An isoleucine on a surface loop stands out at this site on the target, a protein-tyrosine-phosphatase from Gammaproteobacteria. A 93-residue minibinder lays its strands against that loop. No binding measurements enter this account: every structure and every effect is predicted.

Target sequence: MFKRILFVCTGNICRSAMAEGMLRAQLDDSFEVASAGIGALIGHPADEHAREILAGQGIDIAAHRARQATTQVLRWADLVLCMEKHHVEEVHRIDPTSRGKTFLVGHWQDRYEVPDPYRQGREAFVQTLGELTDTLATWLPKLR

Starting binder: EEVTYTYEKLSDKEYLITAENGDEAILRYDKKLNLGLLYNPDEDGEPTITAYYLVKFDGDKLIAVNSDIQVERVPLTDEALDNKLKEAYDKLN

This is the structural model for those sequences.
């Protein structure tokens, strides 16, 4: 049963931080949701646009601090969901035992990759919100 | 935006930095350029370069600003890391 879910992007301040907050808000407290980056800005809060946009959805990620996707972090997870194909490849390199539990977040959407909104302005983060909303909806039936 | 780390000097150019959440990374700092390169060595000893910072030391704290995210595998040699710092400096200036 998948109880520990890890989202992975590059810096862990945009996409994976948003996905973490969004999924946690839709699951009960028996689930543990986290996120990490393959090149994390360790200790940074989520991007200001990410925080503001999710706050508008009633989702508070102000406490988020970026962390590195280490072997230990990856082994904690029952399911690893990556934003891009190259994130999947890097997760496999960091921890080869993760191959069976690591997927693109867009796996059920013909392996759709969620683009990086970093430094693209607020509207890119609004688009990311929509894309993550759609992508997470494909995963929720599989987790509940 | 600014991020504050505690730090421990490892060598002439390298510092172990610790974030508020306890995560650790290596910062390679060039004092002439006033620019730091943050990286996390993996099991193979080849780093993933994640950010370049303008750095300010304030007592036992290190304050980092103006990060730019880049994911890149670089050999763990002084020459390779220093070349990447120079490249990043040139892009910023």

The isoleucine is target Ile42, surrounded by the binder's Tyr5, Ile17, Ala19, Asp23 and Ala25. Binder Ile69 rests against target Leu41 and Tyr118, and salt bridges reach target Arg65, Glu90, Arg93 and Arg119. Each mutant is made from, and compared with, the working design, meaning the best so far. Residues belong to the binder unless marked as the target's.

## Mutant 1

Ala19Leu with Ile69Glu leaves the binder's predicted hold on the target far looser. No reliable pose emerges, so the explanation is inferred from the old contacts. Leucine may crowd target Ile42 where alanine fits, and glutamate brings a charge to the nonpolar patch at target Leu41 and Tyr118.

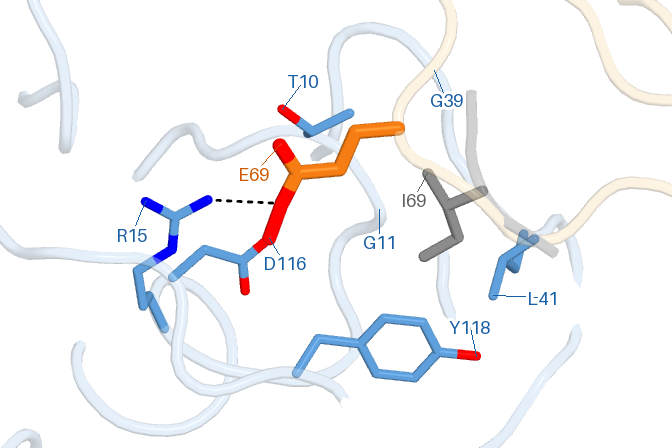
Ile69Glu near target Leu41 and Tyr118, with the old side chain gray, the new one orange and target residues blue. These views use one predicted model apiece and draw its polar contacts as dashes; the text goes by what most predictions agree on, which may be fewer bonds.

## Mutant 2

The Ala51Pro and Ile69Leu mutant is predicted to bind about equally, so it is not kept. Ala51 only grazes target Leu41, while Ile69 lies against target Leu41 and Tyr118. Neither replacement makes a lasting contact, though a new hydrogen bond from Thr48 to target Glu90 may compensate.

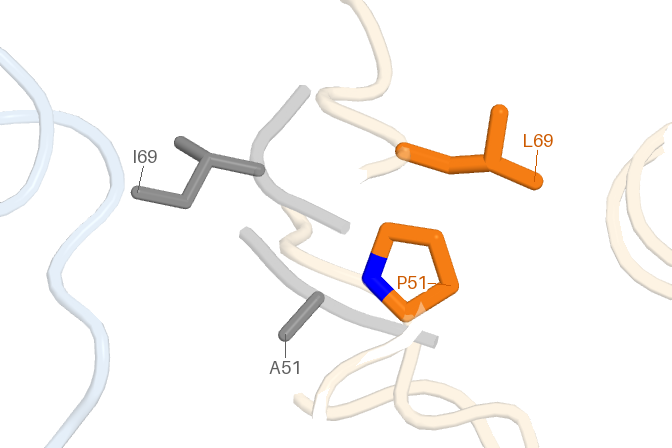
Ile69Leu and Ala51Pro, with the old binder overlaid on the new pose and no target residue near enough to draw.

## Mutant 3

For Asn40Tyr with Asn66Val, the prediction is enhanced binding. Asn40 touches only target Gln68, whereas tyrosine also reaches target Gly39 and Ile42 and hydrogen-bonds to the backbone of target Ala40. Position 66, previously unengaged, now meets target Leu41 and bonds through its own backbone to target Arg119. Either edit could supply the gain, and both enter the working design.

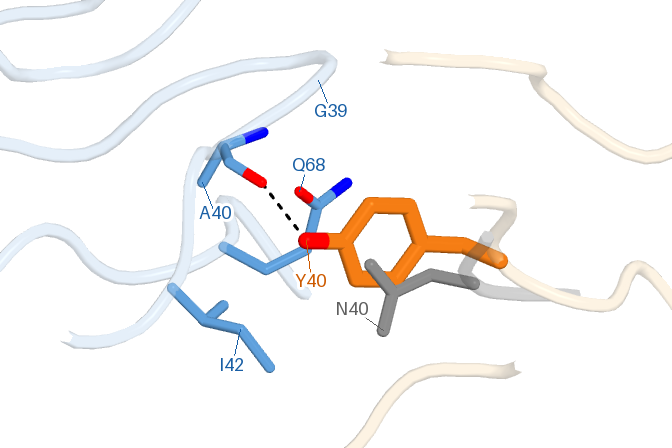
Asn40Tyr beside target Gly39, Ala40, Ile42 and Gln68.

## Mutant 4

Once Ala19Lys and Leu38Ile are introduced, the binder is expected to bind much more loosely. Its placement becomes uncertain. Leu38 only brushes target Ala40, so suspicion falls more on the long, charged lysine, which replaces a methyl group against target Ile42.

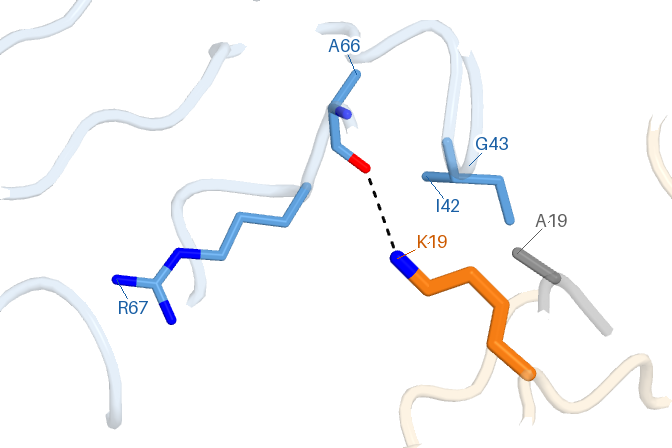
Ala19Lys near target Ile42, Gly43, Ala66 and Arg67.

## Mutant 5

For the binder carrying Ala25Ile and Arg73Tyr, predicted association is strongly disfavored. No dependable complex is found. Isoleucine adds bulk where Ala25 just reaches target Ile42, and tyrosine cannot keep the salt bridge from Arg73 to target Glu90. This mutant cannot separate the two effects.

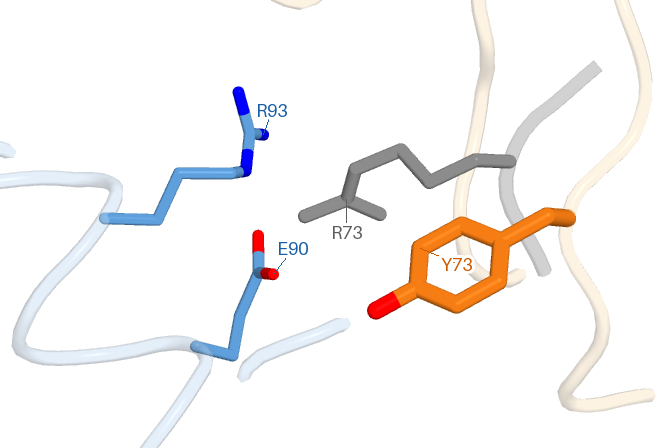
Arg73Tyr, overlaid on the earlier pose, near target Glu90 and Arg93.

## Mutant 6

With Tyr40Phe, Val66Trp and Ile69Met, computed affinity decreases. Phenylalanine keeps the ring contacts but lacks the hydroxyl to bond with the backbone of target Ala40. Trp66 loses touch with target Leu41 and Arg119, and Met69 trades target Leu41 and Tyr118 for target Thr10, Ile38 and Gly39. The whole binder shifts, so no single edit can be blamed.

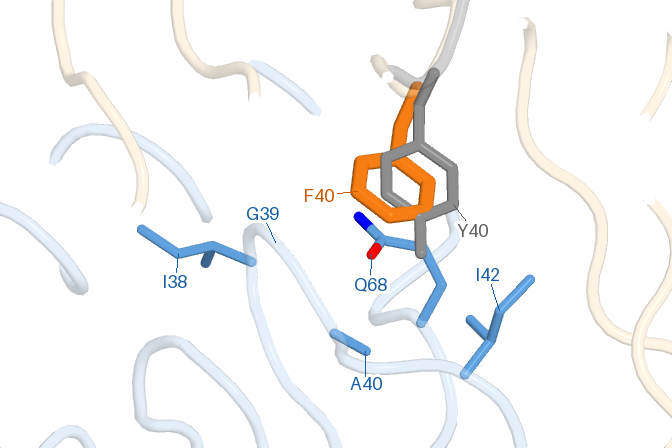
Tyr40Phe beside target Gly39, Ala40, Ile42 and Gln68.

## Mutant 7

Asp23Ser with Val71Gln leaves the modelled hold far tighter. Serine stays against target Ile42, adds contact with target Arg67 and hydrogen-bonds to the backbone of target Gln68, perhaps because a short polar group fits closer. Gln71 keeps valine's contact with target Thr10 and adds a hydrogen bond to it. Both edits join the working design.

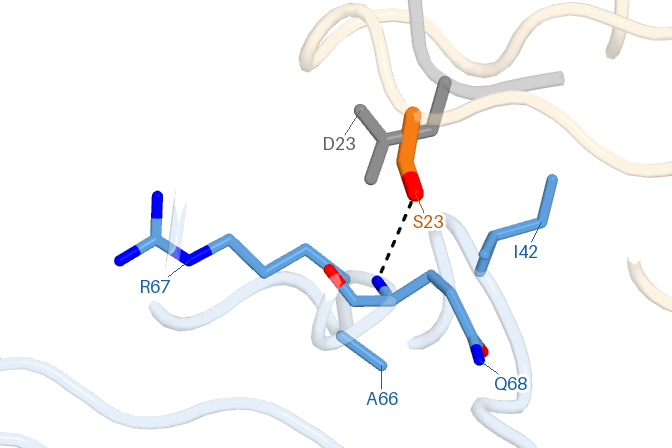
Asp23Ser among target Ile42, Ala66, Arg67 and Gln68.

## Mutant 8

The Asn21Asp and Ser23Tyr mutant is predicted to bind far worse. Asn21 hydrogen-bonds to the backbone of target Arg65 and Ala66, but aspartate, lacking the amide donor, makes neither bond. Tyr23 still touches target Ile42 and Arg67 yet loses the bond to target Gln68. Extra bulk seems a poor substitute for these backbone bonds.

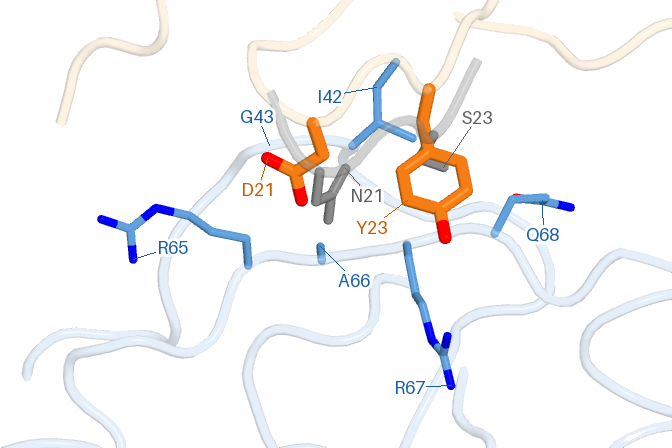
Ser23Tyr and Asn21Asp near target Ile42 and Arg65 through Gln68.

## Mutant 9

For Ile63Thr, Ile69Phe and Gln71Ile, the prediction is essentially unchanged binding. Position 63 stays out of contact. Phe69 keeps target Leu41 and Tyr118 and extends to target Thr10 and Gly11, while Ile71 touches target Thr10 without glutamine's hydrogen bond. The effects may cancel or simply be small, and the working design stands.

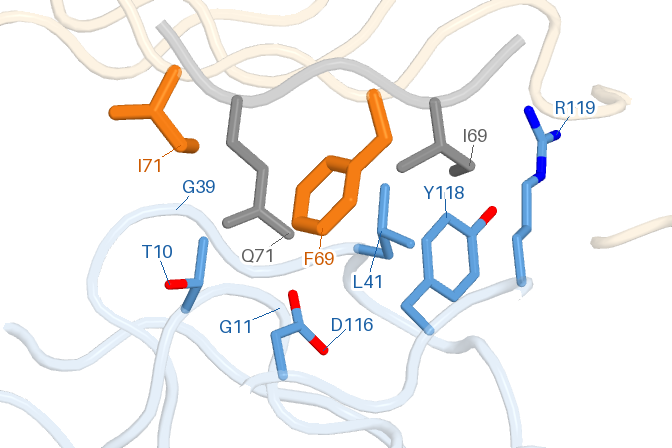
Ile69Phe and Gln71Ile near target Thr10, Gly11, Leu41 and Tyr118.

## Mutant 10

Once Val3Ile, Asn21Lys and Asp68Tyr are in place, the binder is expected to bind far more loosely. No trustworthy pose remains. The edits put at risk Val3's fit against target Gly43 and His44, Asn21's bonds to the target backbone, and Asp68's salt bridge with target Arg119.

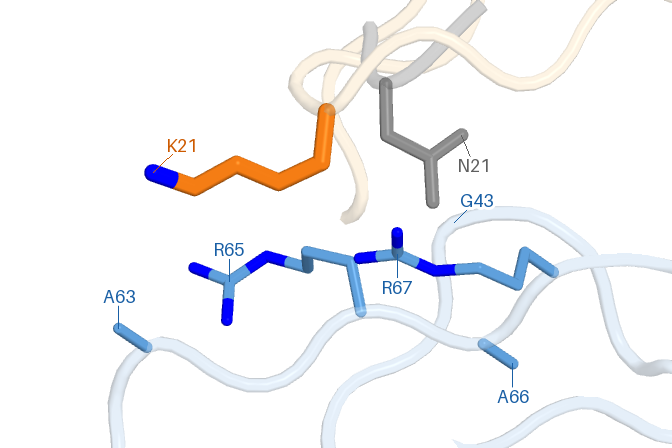
Asn21Lys near target Arg65, Ala66 and Arg67.

## Mutant 11

With Arg28Tyr, Thr50Val and Leu54Arg, predicted association is on par with the working design, which stays. Positions 28 and 54 have no stable target contact before or after. Val50 covers target Gly39 and Leu41 as threonine does, but gives up a hydrogen bond to that glycine's backbone, which Gln71 now bonds to instead of target Thr10.

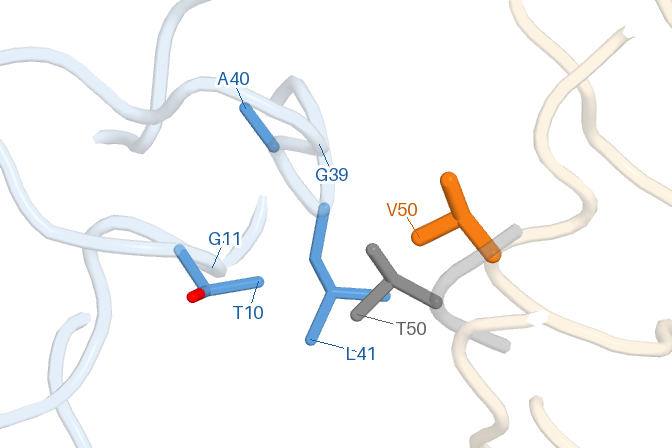
Thr50Val beside target Gly39, Ala40 and Leu41.

## Mutant 12

The computed affinity of the Glu43Val and Arg73Tyr mutant is maintained, and neither edit is kept. Position 43 goes from skimming target Arg93 to resting on target Ile38, while Tyr73 loses the salt bridge to target Glu90. That bridge looks replaceable, making Ala25Ile the likelier problem in mutant 5.

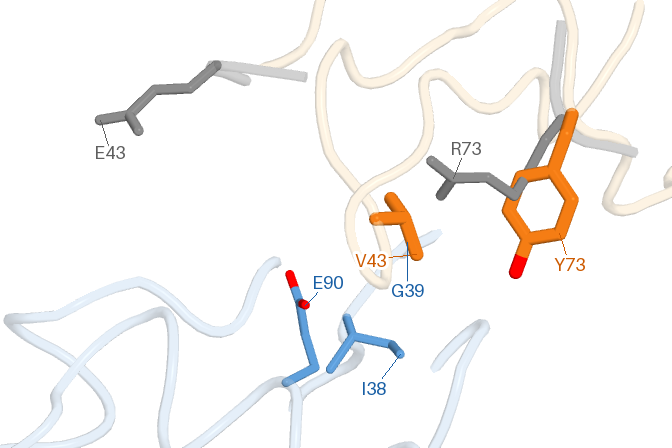
Glu43Val and Arg73Tyr near target Ile38, Gly39 and Glu90, with the old binder overlaid on the new pose.

## Mutant 13

Asp44Glu with Val66Thr leaves the predicted hold about as it was. Glu44 just reaches target Arg93, where aspartate has no lasting contact, and Thr66 eases away from target His44, which valine lies against. Both positions appear peripheral, and the edits are dropped.

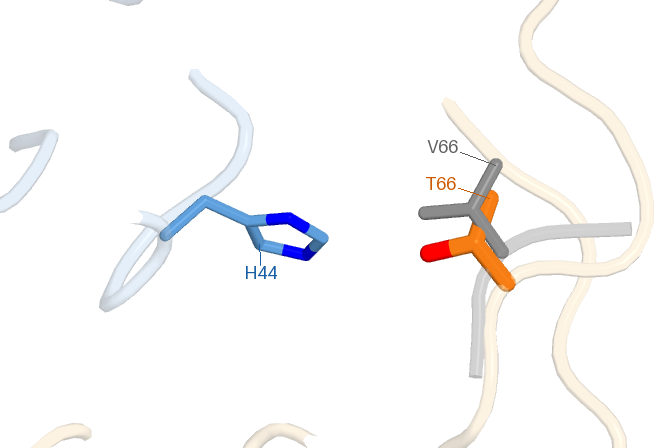
Val66Thr beside target His44.

## Mutant 14

The Asp42Trp, Thr50Tyr and Ala51Tyr mutant is predicted to bind much worse. Trp42 forfeits the salt bridge to target Arg93, and Tyr50 leaves target Gly39 and Leu41. Tyr51 meets target Thr10, Ile38 and Gly39, but the binder shifts and Ile69 loses its patch. The added rings plausibly prevent the strands from seating as before.

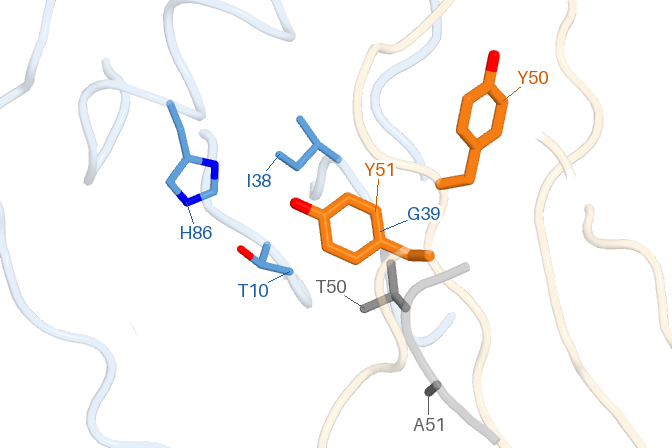
Ala51Tyr and Thr50Tyr near target Thr10, Ile38 and Gly39, with the old binder overlaid on the new pose.

## Mutant 15

For Tyr5Ile with Ile17Val, the prediction is sharply reduced binding, with no settled pose. Both original residues press against target Ile42, and Tyr5 also hydrogen-bonds to its backbone. Shortening them probably opens the pocket around that isoleucine while removing a polar anchor.

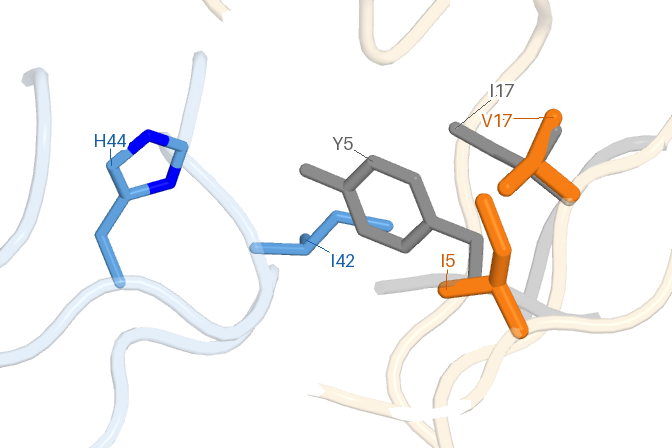
Tyr5Ile and Ile17Val, overlaid on the earlier pose, near target Ile42 and His44.

## Mutant 16

Once Asn21Tyr and Gln71Tyr are made, the binder is expected to bind far more loosely. It cannot be placed reliably. Rings replace the amides that bond to target Thr10 and the backbone of target Arg65 and Ala66. Every replacement of Asn21 so far accompanies a large loss, though always alongside other edits.

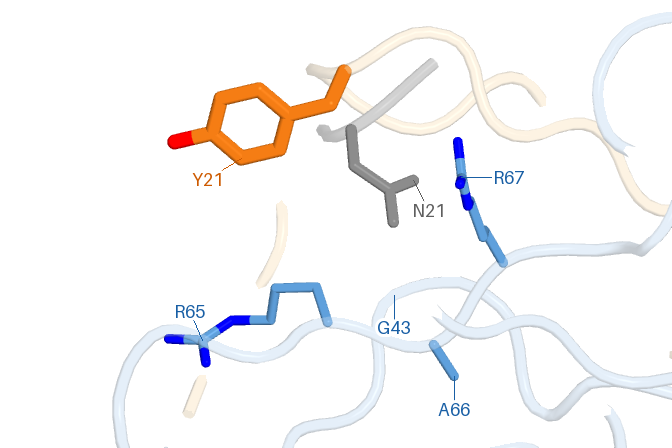
Asn21Tyr, overlaid on the earlier pose, near target Arg65, Ala66 and Arg67.

## Mutant 17

For the binder carrying Thr48Leu, Thr50Val and Leu54Arg, predicted association is favored, and all three enter the working design. Unlike threonine, Leu48 lightly touches target Ile38 and Gly39. Val50 keeps target Gly39 and Leu41 without the hydrogen bond, and Arg54 stays unengaged. Mutant 11 shares the latter two edits, which points to Leu48, unless Arg28Tyr masked a benefit there. Such light contact explains little, although a new bond from Tyr40 to target Gln68 may help.

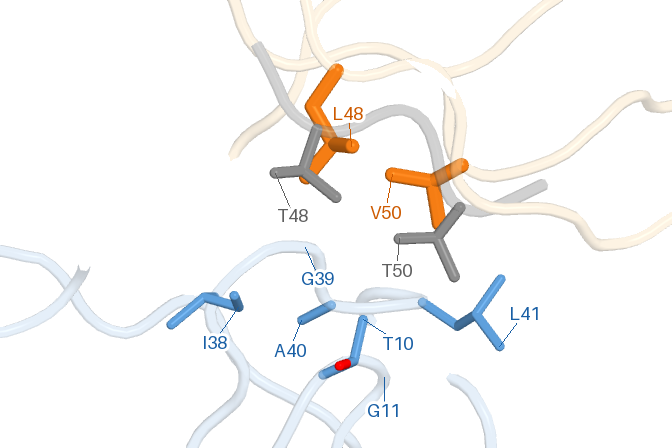
Thr50Val and Thr48Leu near target Ile38, Gly39 and Leu41.

## Mutant 18

With Ala19Val, Leu48Phe and Ile69His, computed affinity decreases greatly. Val19 keeps target Ile42 and adds target Gly43, Phe48 settles against target Gly39, and His69 retains target Leu41 and Tyr118 while hydrogen-bonding to the latter. These contacts do not explain the loss. Crowding at position 19 or burial of the polar histidine might.

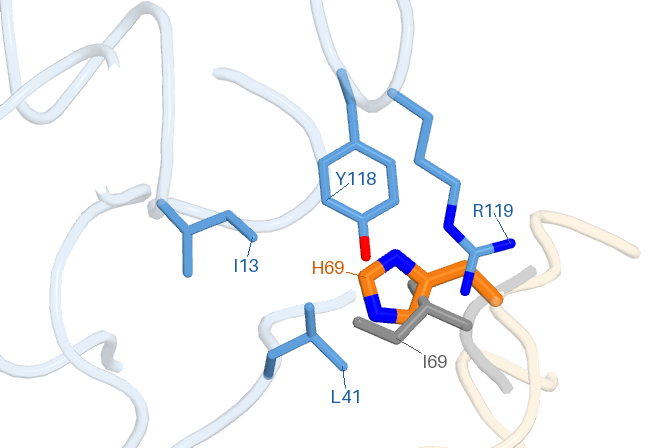
Ile69His near target Leu41, Tyr118 and Arg119.

## What the predictions favor

The best design is mutant 17, predicted to bind far better than the start. It carries Asp23Ser, Asn40Tyr, Thr48Leu, Thr50Val, Leu54Arg, Asn66Val and Val71Gln.

Final binder: EEVTYTYEKLSDKEYLITAENGSEAILRYDKKLNLGLLYYPDEDGEPLIVAYYRVKFDGDKLIAVVSDIQQERVPLTDEALDNKLKEAYDKLN

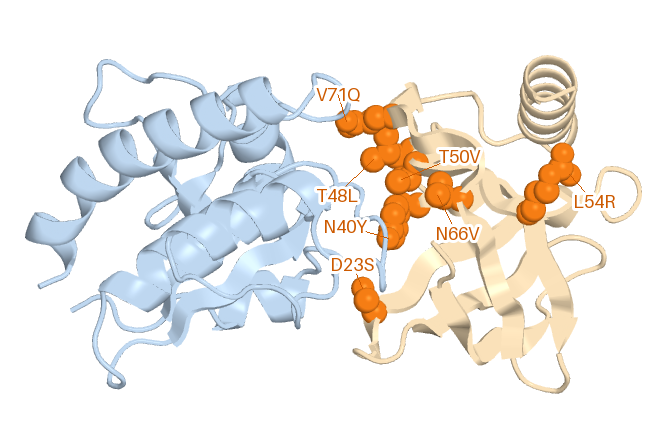
The final complex, with the target pale blue, the binder pale orange and side chains that differ from the start as orange spheres.

Because edits always come in groups, preferences at single positions are inferences. The predictions favor a snug pocket around target Ile42, with Tyr5 and Ile17 as its large members and alanines at 19 and 25 leaving room. Around it they favor side chains that hydrogen-bond to the target's loop backbone: asparagine at 21, serine at 23 and tyrosine at 40.

Along target Ile38 to Leu41 and target Tyr118, they favor moderately sized nonpolar residues, namely Leu48, Val50 and Ile69, with leucine or phenylalanine tolerated at 69. Glutamine suits position 71, though its bond to target Thr10 appears dispensable, as does Arg73's salt bridge. Asp42 and Asp68 are worth keeping opposite target Arg93 and Arg119.

The predictions argue against enlarging positions 19 or 25, shrinking 5 and 17, replacing Asn21, putting rings at 23 or at 50 and 51, and placing a charged or polar side chain at 69.